# Substitutions in a minibinder against a YdhG-like protein

The target is a bacterial YdhG-like domain-containing protein. Its binding site spans strands, loops and helices, mixing aromatic and positively charged side chains.

Target sequence: MLRNANSKSNDVLPGGVDEYIEKCPKDVQVRLTDIRIAIQAAAPGSTETVSYFQMPGYFYEGYDYNGMFAWFSFKKPHVRLHVRPPVLEDNKEDLGGYASTKAIVSFPVDRAIPKILVKKLVKASIKAMKQKNESA

Starting binder, 74 residues: MSIKEMYEMAMAKFKNVRKTQDMNYLLFIEDVFMDFASDQKPDKETKKYIKKFKKEYKKLKKFLKKKKAEKEAQ

Folding the sequences together gives this model.
């Protein structure tokens, strides 16, 4: 019994993720918010947290491990989406000119977020997460 | 957050990876750690924890590959 959600009249926002975004420059806040909205649209009913590497992240079940499927972050001059490998490798053709690693794809702050691509990658990451959890 | 704290968080997640044998999640953890480390000052502490991380990462990756090979050989 550790939440005070039912006792707070003006605290309706998730802690931690809001604070992560609010500490960023205003132009970055716009981009991170667009990624946040795209993740939530691709993952209805998911839970938002900062508990995983102190980075905004999303899960359905398995808080640290099998339920986490998407994260976002800021690293100047980019905002970034993190997804489970091998999602980025399997969708490499769709990444176009965006820089990527095994788990991180980077979007310049000075351009609009490719929301359709973000949703596609998040959905693929959810599928990868579910496949691993179902094999347990 | 310090490089030491990040390393400790990564090692805690390595315990979970060892239990579930999730290679892809191990690859994710490696990307996150190395990305964080690239933002740190390249001082002796940062170099120390990068080296410690790489050592543990290689050990766990080898263990997972061995377990996969054993499962496929039966």
């Amino acid at each position: 019994m550790l939440r005070n959600a039912n006792s707070k009249s003006n605290d309706v926002l998730p802690g931690g993720v809001d604070e992560y975004i609010e500490k960023c420059p205003k132009d970055v806040q716009v981009r991170l918010t667009d990624i946040r909205i795209a993740i939530q649209a691709a993952a209805p009913g998911s839970t938002e947290t900062v508990s995983y590497f102190q980075m905004p992240g999303y899960f359905y079940e398995g808080y640290d491990y099998n339920g986490m499927f998407a994260w976002f972050s800021f690293k100047k001059p980019h905002v970034r989406l993190h997804v489970r490998p091998p999602v980025l490798e399997d969708n490499k053709e769709d990444l176009g000119g965006y820089a990527s690693t095994k788990a991180i794809v980077s979007f310049p702050v000075d351009r609009a977020i490719p929301k359709i691509l973000v949703k596609k990658l998040v959905k693929a990451s959810i599928k990868a997460m579910k496949q691993k959890n179902e094999s347990a | 957050m310090s490089i030491k704290e990040m390393y400790e968080m990564a090692m805690a997640k390595f315990k979970n990876v060892r239990k579930t044998q999730d290679m892809n999640y191990l690859l994710f953890i490696e990307d996150v750690f190395m990305d964080f480390a690239s933002d740190q000052k390249p001082d002796k502490e940062t170099k120390k924890y990068i080296k410690k991380f790489k050592k543990e990462y290689k050990k766990l990756k080898k263990f997972l590959k061995k377990k996969k090979a054993e499962k496929e050989a039966q």

The structures and binding effects described here, however plausible, are computed rather than measured. Each mutant is made from, and compared with, the best design so far, called the parent. All substitutions are in the binder.

## Ala10Asn/Phe28Met

Should I prioritize Ala10Asn/Phe28Met when choosing binders to make?

Result: No particular reason; predicted binding is about unchanged. In helix 2, Phe28 nestles among target Tyr52, Trp71, Pro85 and Ala103. Methionine trades Tyr52 for His82 and, being long and hydrophobic, plausibly fills similar space. Position 10, in helix 1, only grazes target Phe53 either way. The parent stays.

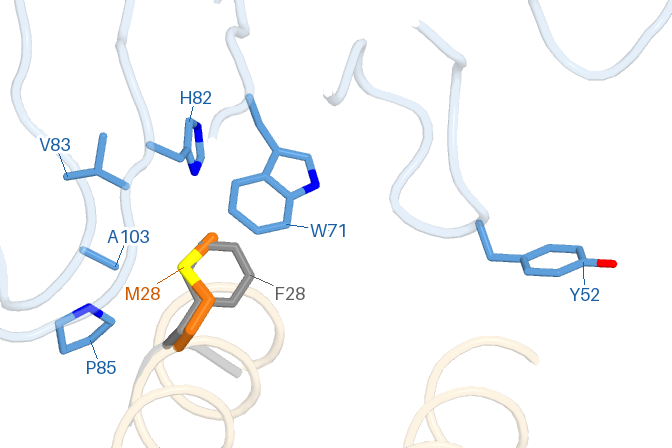
Phe28Met near target Tyr52, Trp71, His82 and Pro85, with the old side chain gray, the new one orange and target residues blue. In every panel, a dashed line is a polar contact in that particular model; the discussion ignores those that don't recur across predictions.

## Asp31Tyr

Hypothetically, would Asp31Tyr make binding worse or better?

Result: Far worse, by prediction. Asp31, in helix 2, hydrogen-bonds to target Thr101 and the backbone of Lys102 and Ala103. The mutant has no reliable placement, probably because a bulky ring cannot replace a compact carboxylate against this loop.

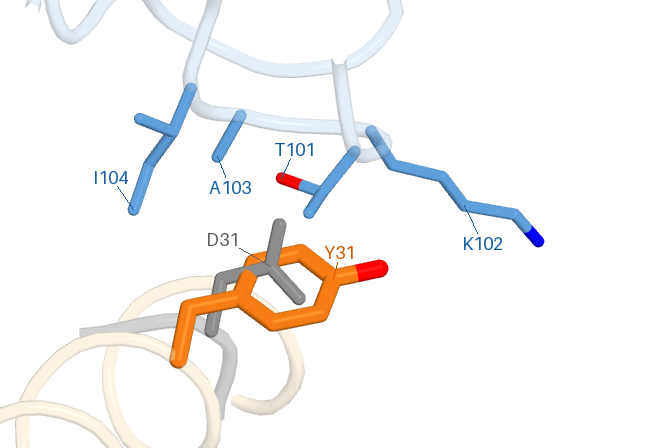
Asp31Tyr with target Thr101, Lys102, Ala103 and Ile104.

## Asp39Leu

Is Asp39Leu a stronger or weaker binder than the parent?

Result: Weaker, as modelled. Asp39, in helix 2, forms a salt bridge with target Lys75. Leucine keeps the contact without the charge, and a greasy side chain is probably a poor neighbour for lysine's charged tip.

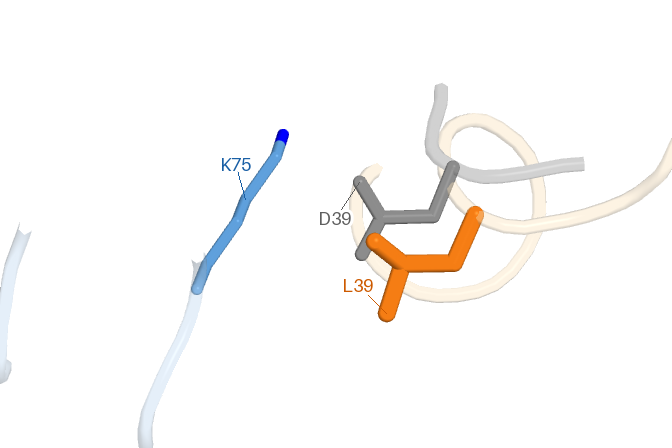
Asp39Leu with target Lys75.

## Asn16Phe/Asp39Leu

Which way does affinity move with Asn16Phe/Asp39Leu?

Result: Downward, in the prediction. Asn16, in helix 1, has no lasting target contact, whereas phenylalanine reaches target Asn66. That addition does not rescue Leu39, which again lacks the salt bridge to target Lys75.

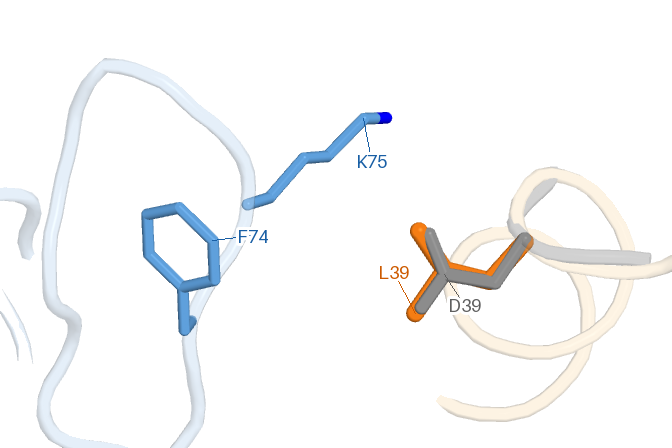
Asp39Leu with target Phe74 and Lys75, the old binder overlaid on the new pose.

## Asp22Pro/Ile29Asp/Asp35Glu/Asp39Glu

Will the target be bound less tightly after Asp22Pro/Ile29Asp/Asp35Glu/Asp39Glu?

Result: Yes, much less tightly by prediction, with no dependable pose. In the parent, loop residue Asp22 touches target Lys132, Ile29 skims target Phe53, and Asp35 and Asp39 pair with target Lys75, Asp35 also with Arg80. A stiffened loop, a charge near an aromatic ring or overlong acids could each be responsible.

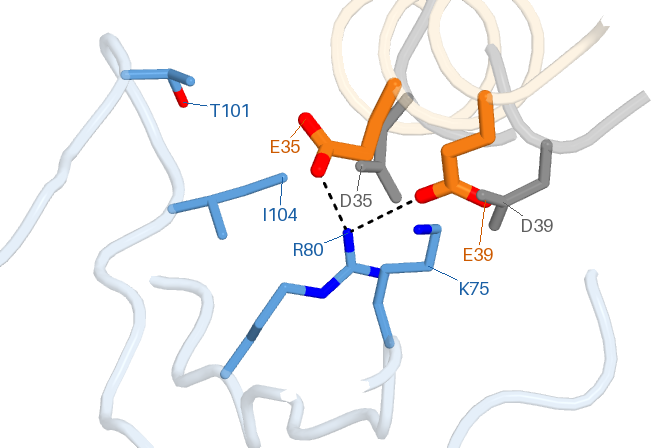
Asp35Glu/Asp39Glu with target Lys75, Arg80, Thr101 and Ile104.

## Asn24Tyr

Is Asn24Tyr something I'd regret ordering?

Result: Probably; predicted binding gets worse. Asn24, early in helix 2, rests against target Pro85. Tyrosine also reaches Pro86, but binder Leu27 loses target Lys102. The larger ring may nudge the helix, although the contacts give no clear explanation.

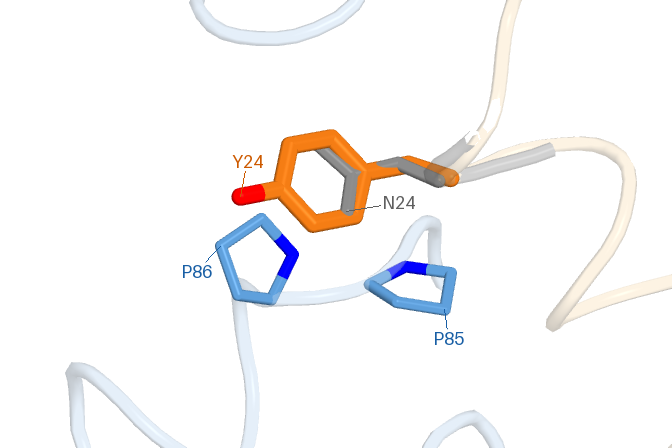
Asn24Tyr with target Pro85 and Pro86.

## Phe28Val

Should I prioritize Phe28Val?

Result: No; predicted binding falls. Valine retains target Trp71 and Pro85 but loses Tyr52 and Ala103. Short and branched, it probably underfills the pocket that phenylalanine and methionine can reach across.

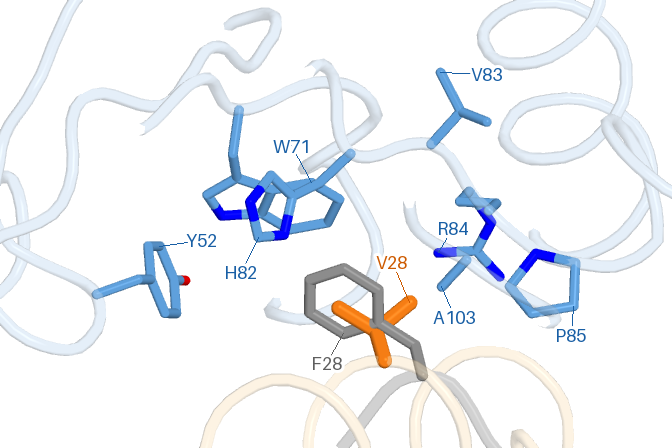
Phe28Val with target residues including Tyr52, Trp71, Pro85 and Ala103.

## Asp31Glu/Asp35Ser

Would Asp31Glu/Asp35Ser make binding worse or better?

Result: Far worse, as computed. Glu31 preserves the hydrogen bonds to the target loop but no longer lies against Lys102. Ser35, further along helix 2, replaces salt bridges to target Lys75 and Arg80 with a hydrogen bond to Arg80, and loses Ile104. This mutant alone cannot separate the two effects.

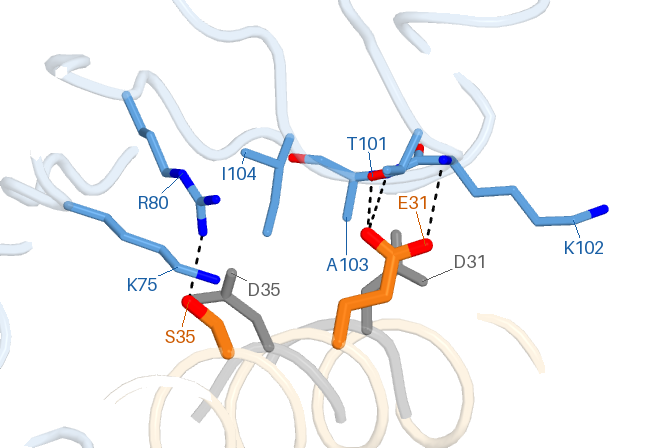
Asp31Glu/Asp35Ser with target Lys75, Arg80 and Thr101 through Ile104.

## Gln21Glu/Asp35Ser

Is Gln21Glu/Asp35Ser stronger or weaker than the parent?

Result: Stronger, by prediction, and it becomes the parent. Loop residue 21 gives up a faint contact with target Lys132. Ser35 again hydrogen-bonds to target Arg80, and binder Asp39 gains a salt bridge to that arginine, perhaps compensating for the missing acid. Neither substitution can be credited alone, but serine's tolerance here points to Asp31Glu as the previous mutant's problem.

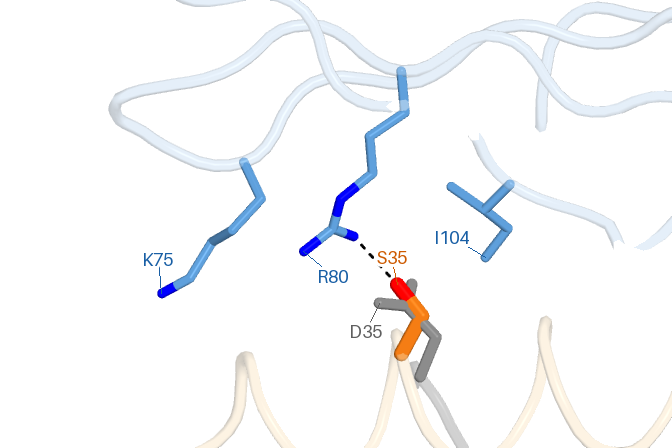
Asp35Ser with target Lys75, Arg80 and Ile104.

## Met6Ala/Lys13Ala/Tyr25His/Asp39Gly

Which way does affinity move with Met6Ala/Lys13Ala/Tyr25His/Asp39Gly?

Result: Upward, as modelled, making this the new parent. The alanines in helix 1 largely give up contacts with target Phe53 and, at position 13, Tyr52. His25, in helix 2, preserves tyrosine's hydrogen bond to target Tyr52 and contact with Tyr65. Gly39 surrenders the salt bridge, which is therefore not essential here.

Meanwhile binder Met9, Ala10 and Phe28 gain target Gln54, Phe53 and His82, respectively. Smaller side chains may let the helices settle closer, though no individual substitution is isolated.

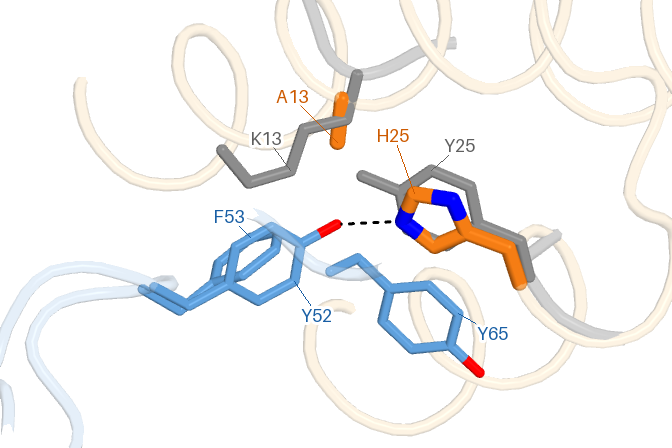
Tyr25His/Lys13Ala with target Tyr52, Phe53 and Tyr65.

## His25Thr/Phe28Arg

Will the target be bound less tightly after His25Thr/Phe28Arg?

Result: Yes, far less tightly in the model, and the binder docks differently. Thr25 loses the hydrogen bond to target Tyr52. Arg28 leaves the Trp71 pocket for target Phe59, Gly67 and Met68, keeping Tyr52. A charged side chain probably suits that hydrophobic pocket poorly.

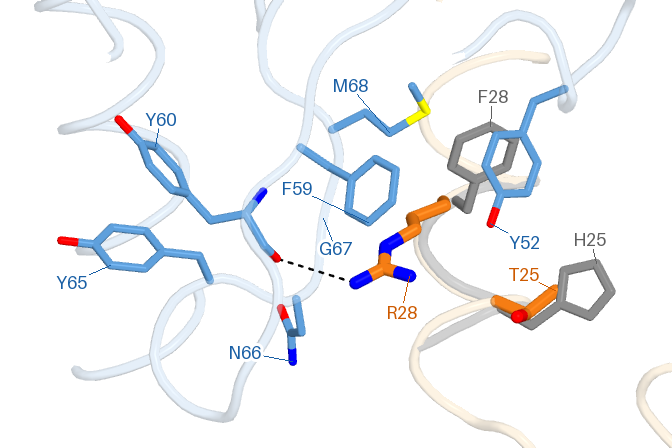
Phe28Arg/His25Thr with target Tyr52, Phe59, Tyr65 and Met68, the old binder overlaid on the new pose.

## Ala10Ser/Ala13Met/Asp22Asn/Phe28Ile

Would I regret ordering Ala10Ser/Ala13Met/Asp22Asn/Phe28Ile?

Result: Probably; predicted binding gets much worse. Met13 gains target Phe53, but Ser10 withdraws from it and Asn22 loses target Lys132. In a shifted pose, Ile28 lies against target Tyr52, Asn66 and Met68, away from Trp71. Like valine, branched isoleucine may fit the pocket badly, though the other substitutions could contribute.

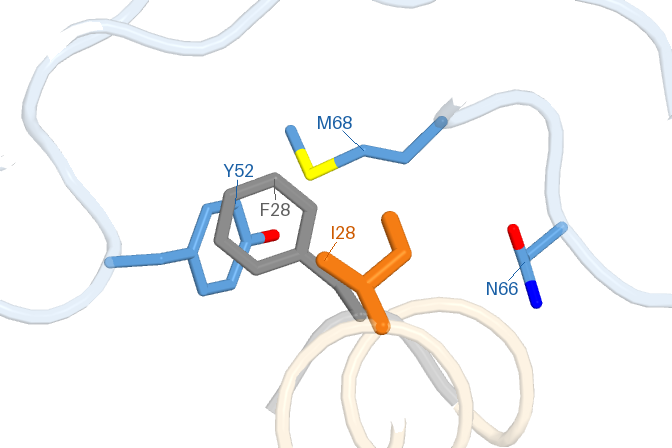
Phe28Ile with target Tyr52, Asn66 and Met68, the old binder overlaid on the new pose.

## Phe36Ile

Should I prioritize Phe36Ile?

Result: Yes; predicted binding rises, and this becomes the parent. Phe36, in helix 2, makes no persistent target contact. Isoleucine just brushes target Phe53, and binder Met1 now meets that ring too. The smaller hydrophobic residue may let the helices fit around Phe53 better, but such modest contact changes leave the cause uncertain.

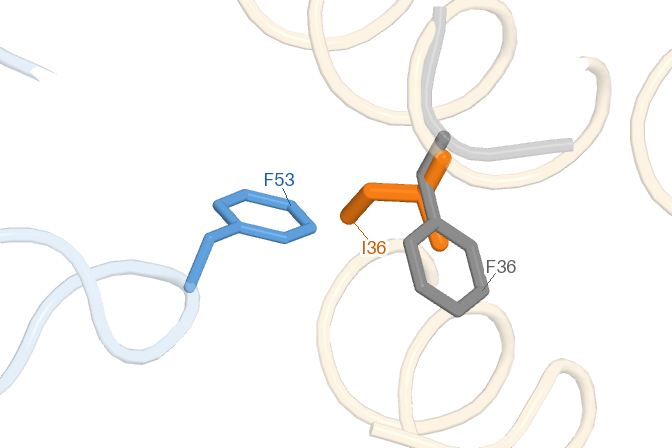
Phe36Ile with target Phe53.

## His25Val/Phe28Trp

Would His25Val/Phe28Trp make binding worse or better?

Result: Much worse, by prediction. Trp28 reaches target Met68, Phe69 and Ala70 and hydrogen-bonds to the Val83 backbone, but leaves Tyr52, Tyr65 and His82. Val25 cannot hydrogen-bond to target Tyr52, and binder Asp31 loses its bond to the target's Lys102 backbone. The larger ring may gain contacts at the expense of its neighbours' fit.

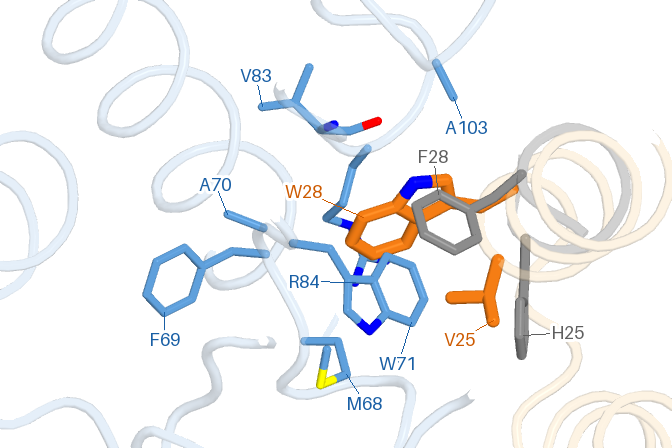
Phe28Trp/His25Val with target residues including Met68, Phe69, Trp71 and Val83.

## Met9Val/His25Trp/Ser35Asp/Gly39Val

Is Met9Val/His25Trp/Ser35Asp/Gly39Val stronger or weaker than the parent?

Result: Far weaker, as computed. Asp35 restores salt bridges to target Lys75 and Arg80, while Val39 puts a hydrophobic group against Lys75. Val9 trades target Gln54 for Tyr52. Trp25 touches target Tyr52 and Trp71 without histidine's hydrogen bond, and binder Phe28 loses target Tyr65 and His82. Crowding near the pocket may outweigh the restored charge pairs.

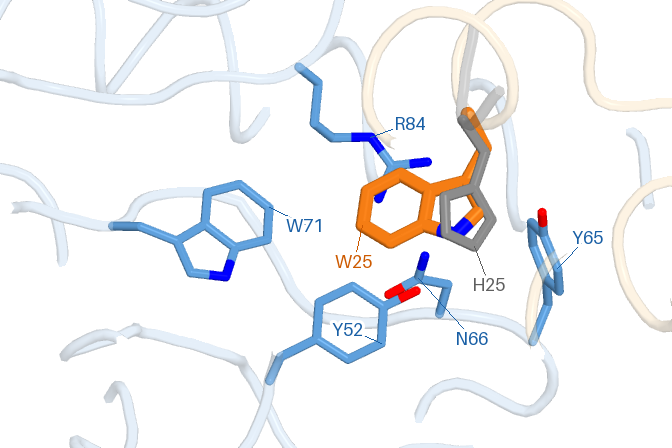
His25Trp with target Tyr52, Tyr65, Asn66, Trp71 and Arg84.

## Met1Trp/Asn24Asp/Phe28Val/Asp31Leu

Which way does affinity move with Met1Trp/Asn24Asp/Phe28Val/Asp31Leu?

Result: Sharply downward in the model, with a shifted pose. Trp1 leaves target Phe53 and Gln54, and Asp24 leaves target Pro85. Val28 retains only part of the pocket, while Leu31 meets target Trp71 and loses aspartate's hydrogen bonds. Weakening both the hydrophobic and polar anchors probably lets helix 2 slide.

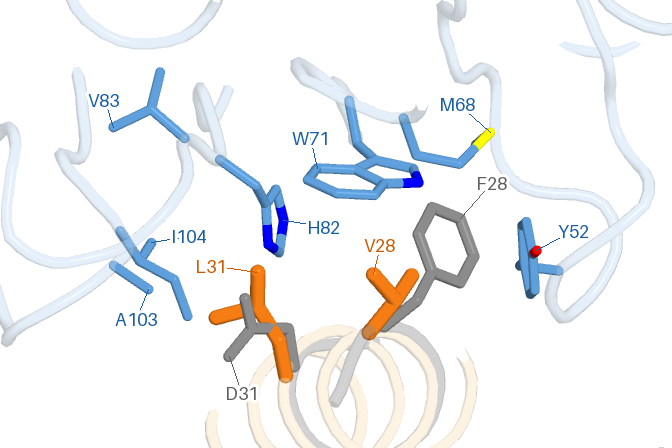
Phe28Val/Asp31Leu with target Tyr52, Met68, Trp71 and Ala103, the old binder overlaid on the new pose.

## Ala10Ile/Asp22Asn/Asn24Gln/Phe28Pro

Will the target be bound less tightly after Ala10Ile/Asp22Asn/Asn24Gln/Phe28Pro?

Result: Yes, far less tightly by prediction, and no trustworthy pose emerges. The parent's Ala10, Asp22 and Asn24 touch target Phe53, Lys132 and Pro85, respectively. Pro28 is a likely contributor, since it removes the pocket-filling ring and can disrupt a helix, but its effect is not isolated.

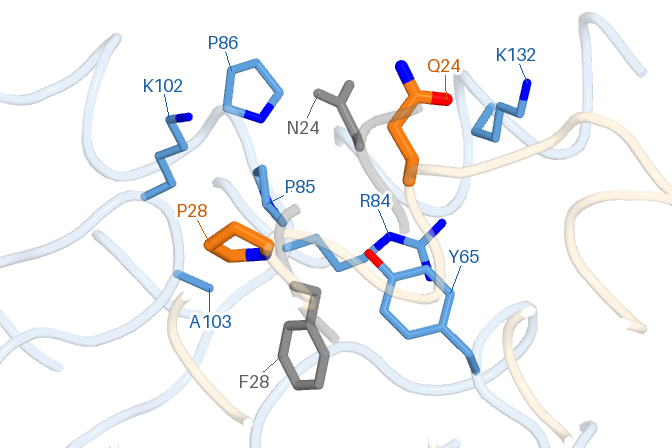
Phe28Pro/Asn24Gln with target Tyr65, Pro85, Lys102 and Ala103, the mutant overlaid on the earlier design's pose.

## Met9Phe

Would I regret ordering Met9Phe?

Result: Not really; predicted binding is about unchanged, and the parent stays. In helix 1, phenylalanine keeps methionine's contact with target Phe53 and exchanges Gln54 for Tyr52. Either large hydrophobic side chain seems able to cover this aromatic patch.

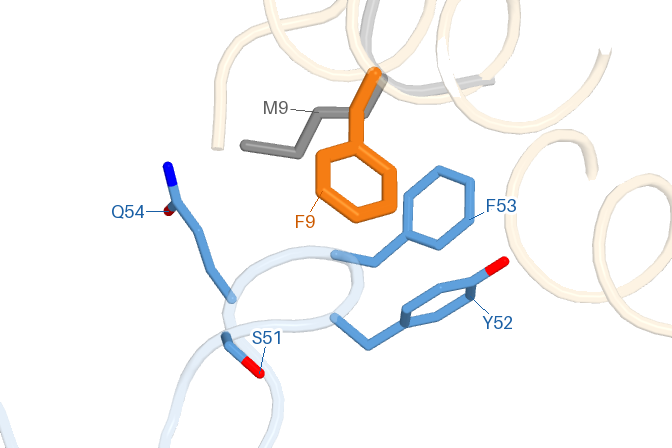
Met9Phe with target Ser51, Tyr52, Phe53 and Gln54.

## What this target wants from a binder

The best design carries Met6Ala/Lys13Ala/Gln21Glu/Tyr25His/Asp35Ser/Phe36Ile/Asp39Gly. It is predicted to bind far better than the start, with a confidently modelled interface.

Final binder: MSIKEAYEMAMAAFKNVRKTEDMNHLLFIEDVFMSIASGQKPDKETKKYIKKFKKEYKKLKKFLKKKKAEKEAQ

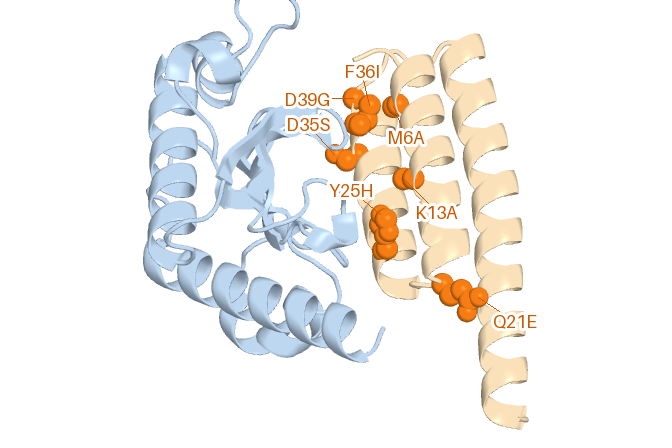
The final complex, target pale blue and binder pale orange, with side chains that differ from the start as orange spheres.

The predictions favor two anchors on helix 2. Phe28 fills the pocket lined by target Tyr52, Tyr65, Trp71, His82 and Pro85, with methionine the only tested replacement that appears tolerated. Asp31 supplies a short acid that hydrogen-bonds to the target's Thr101 to Ala103 loop. Nearby, histidine or tyrosine at binder position 25 offers a hydrogen bond to target Tyr52, and asparagine is preferred to tyrosine at 24.

Around target Phe53, the predictions favor hydrophobic cover from binder Met1, Ala10, Val32 and methionine or phenylalanine at 9, with isoleucine at 36. Facing target Lys75 and Arg80, binder Ser35, Ser38 and Gly39 suffice without salt bridges.

They argue against branched, charged or oversized residues or proline at 28, any tested replacement of Asp31, loss of the hydrogen bond at 25, and greasy side chains at 39. Apart from Phe28Val, Asp31Tyr and Asp39Leu, those warnings rest on combined substitutions and are less certain.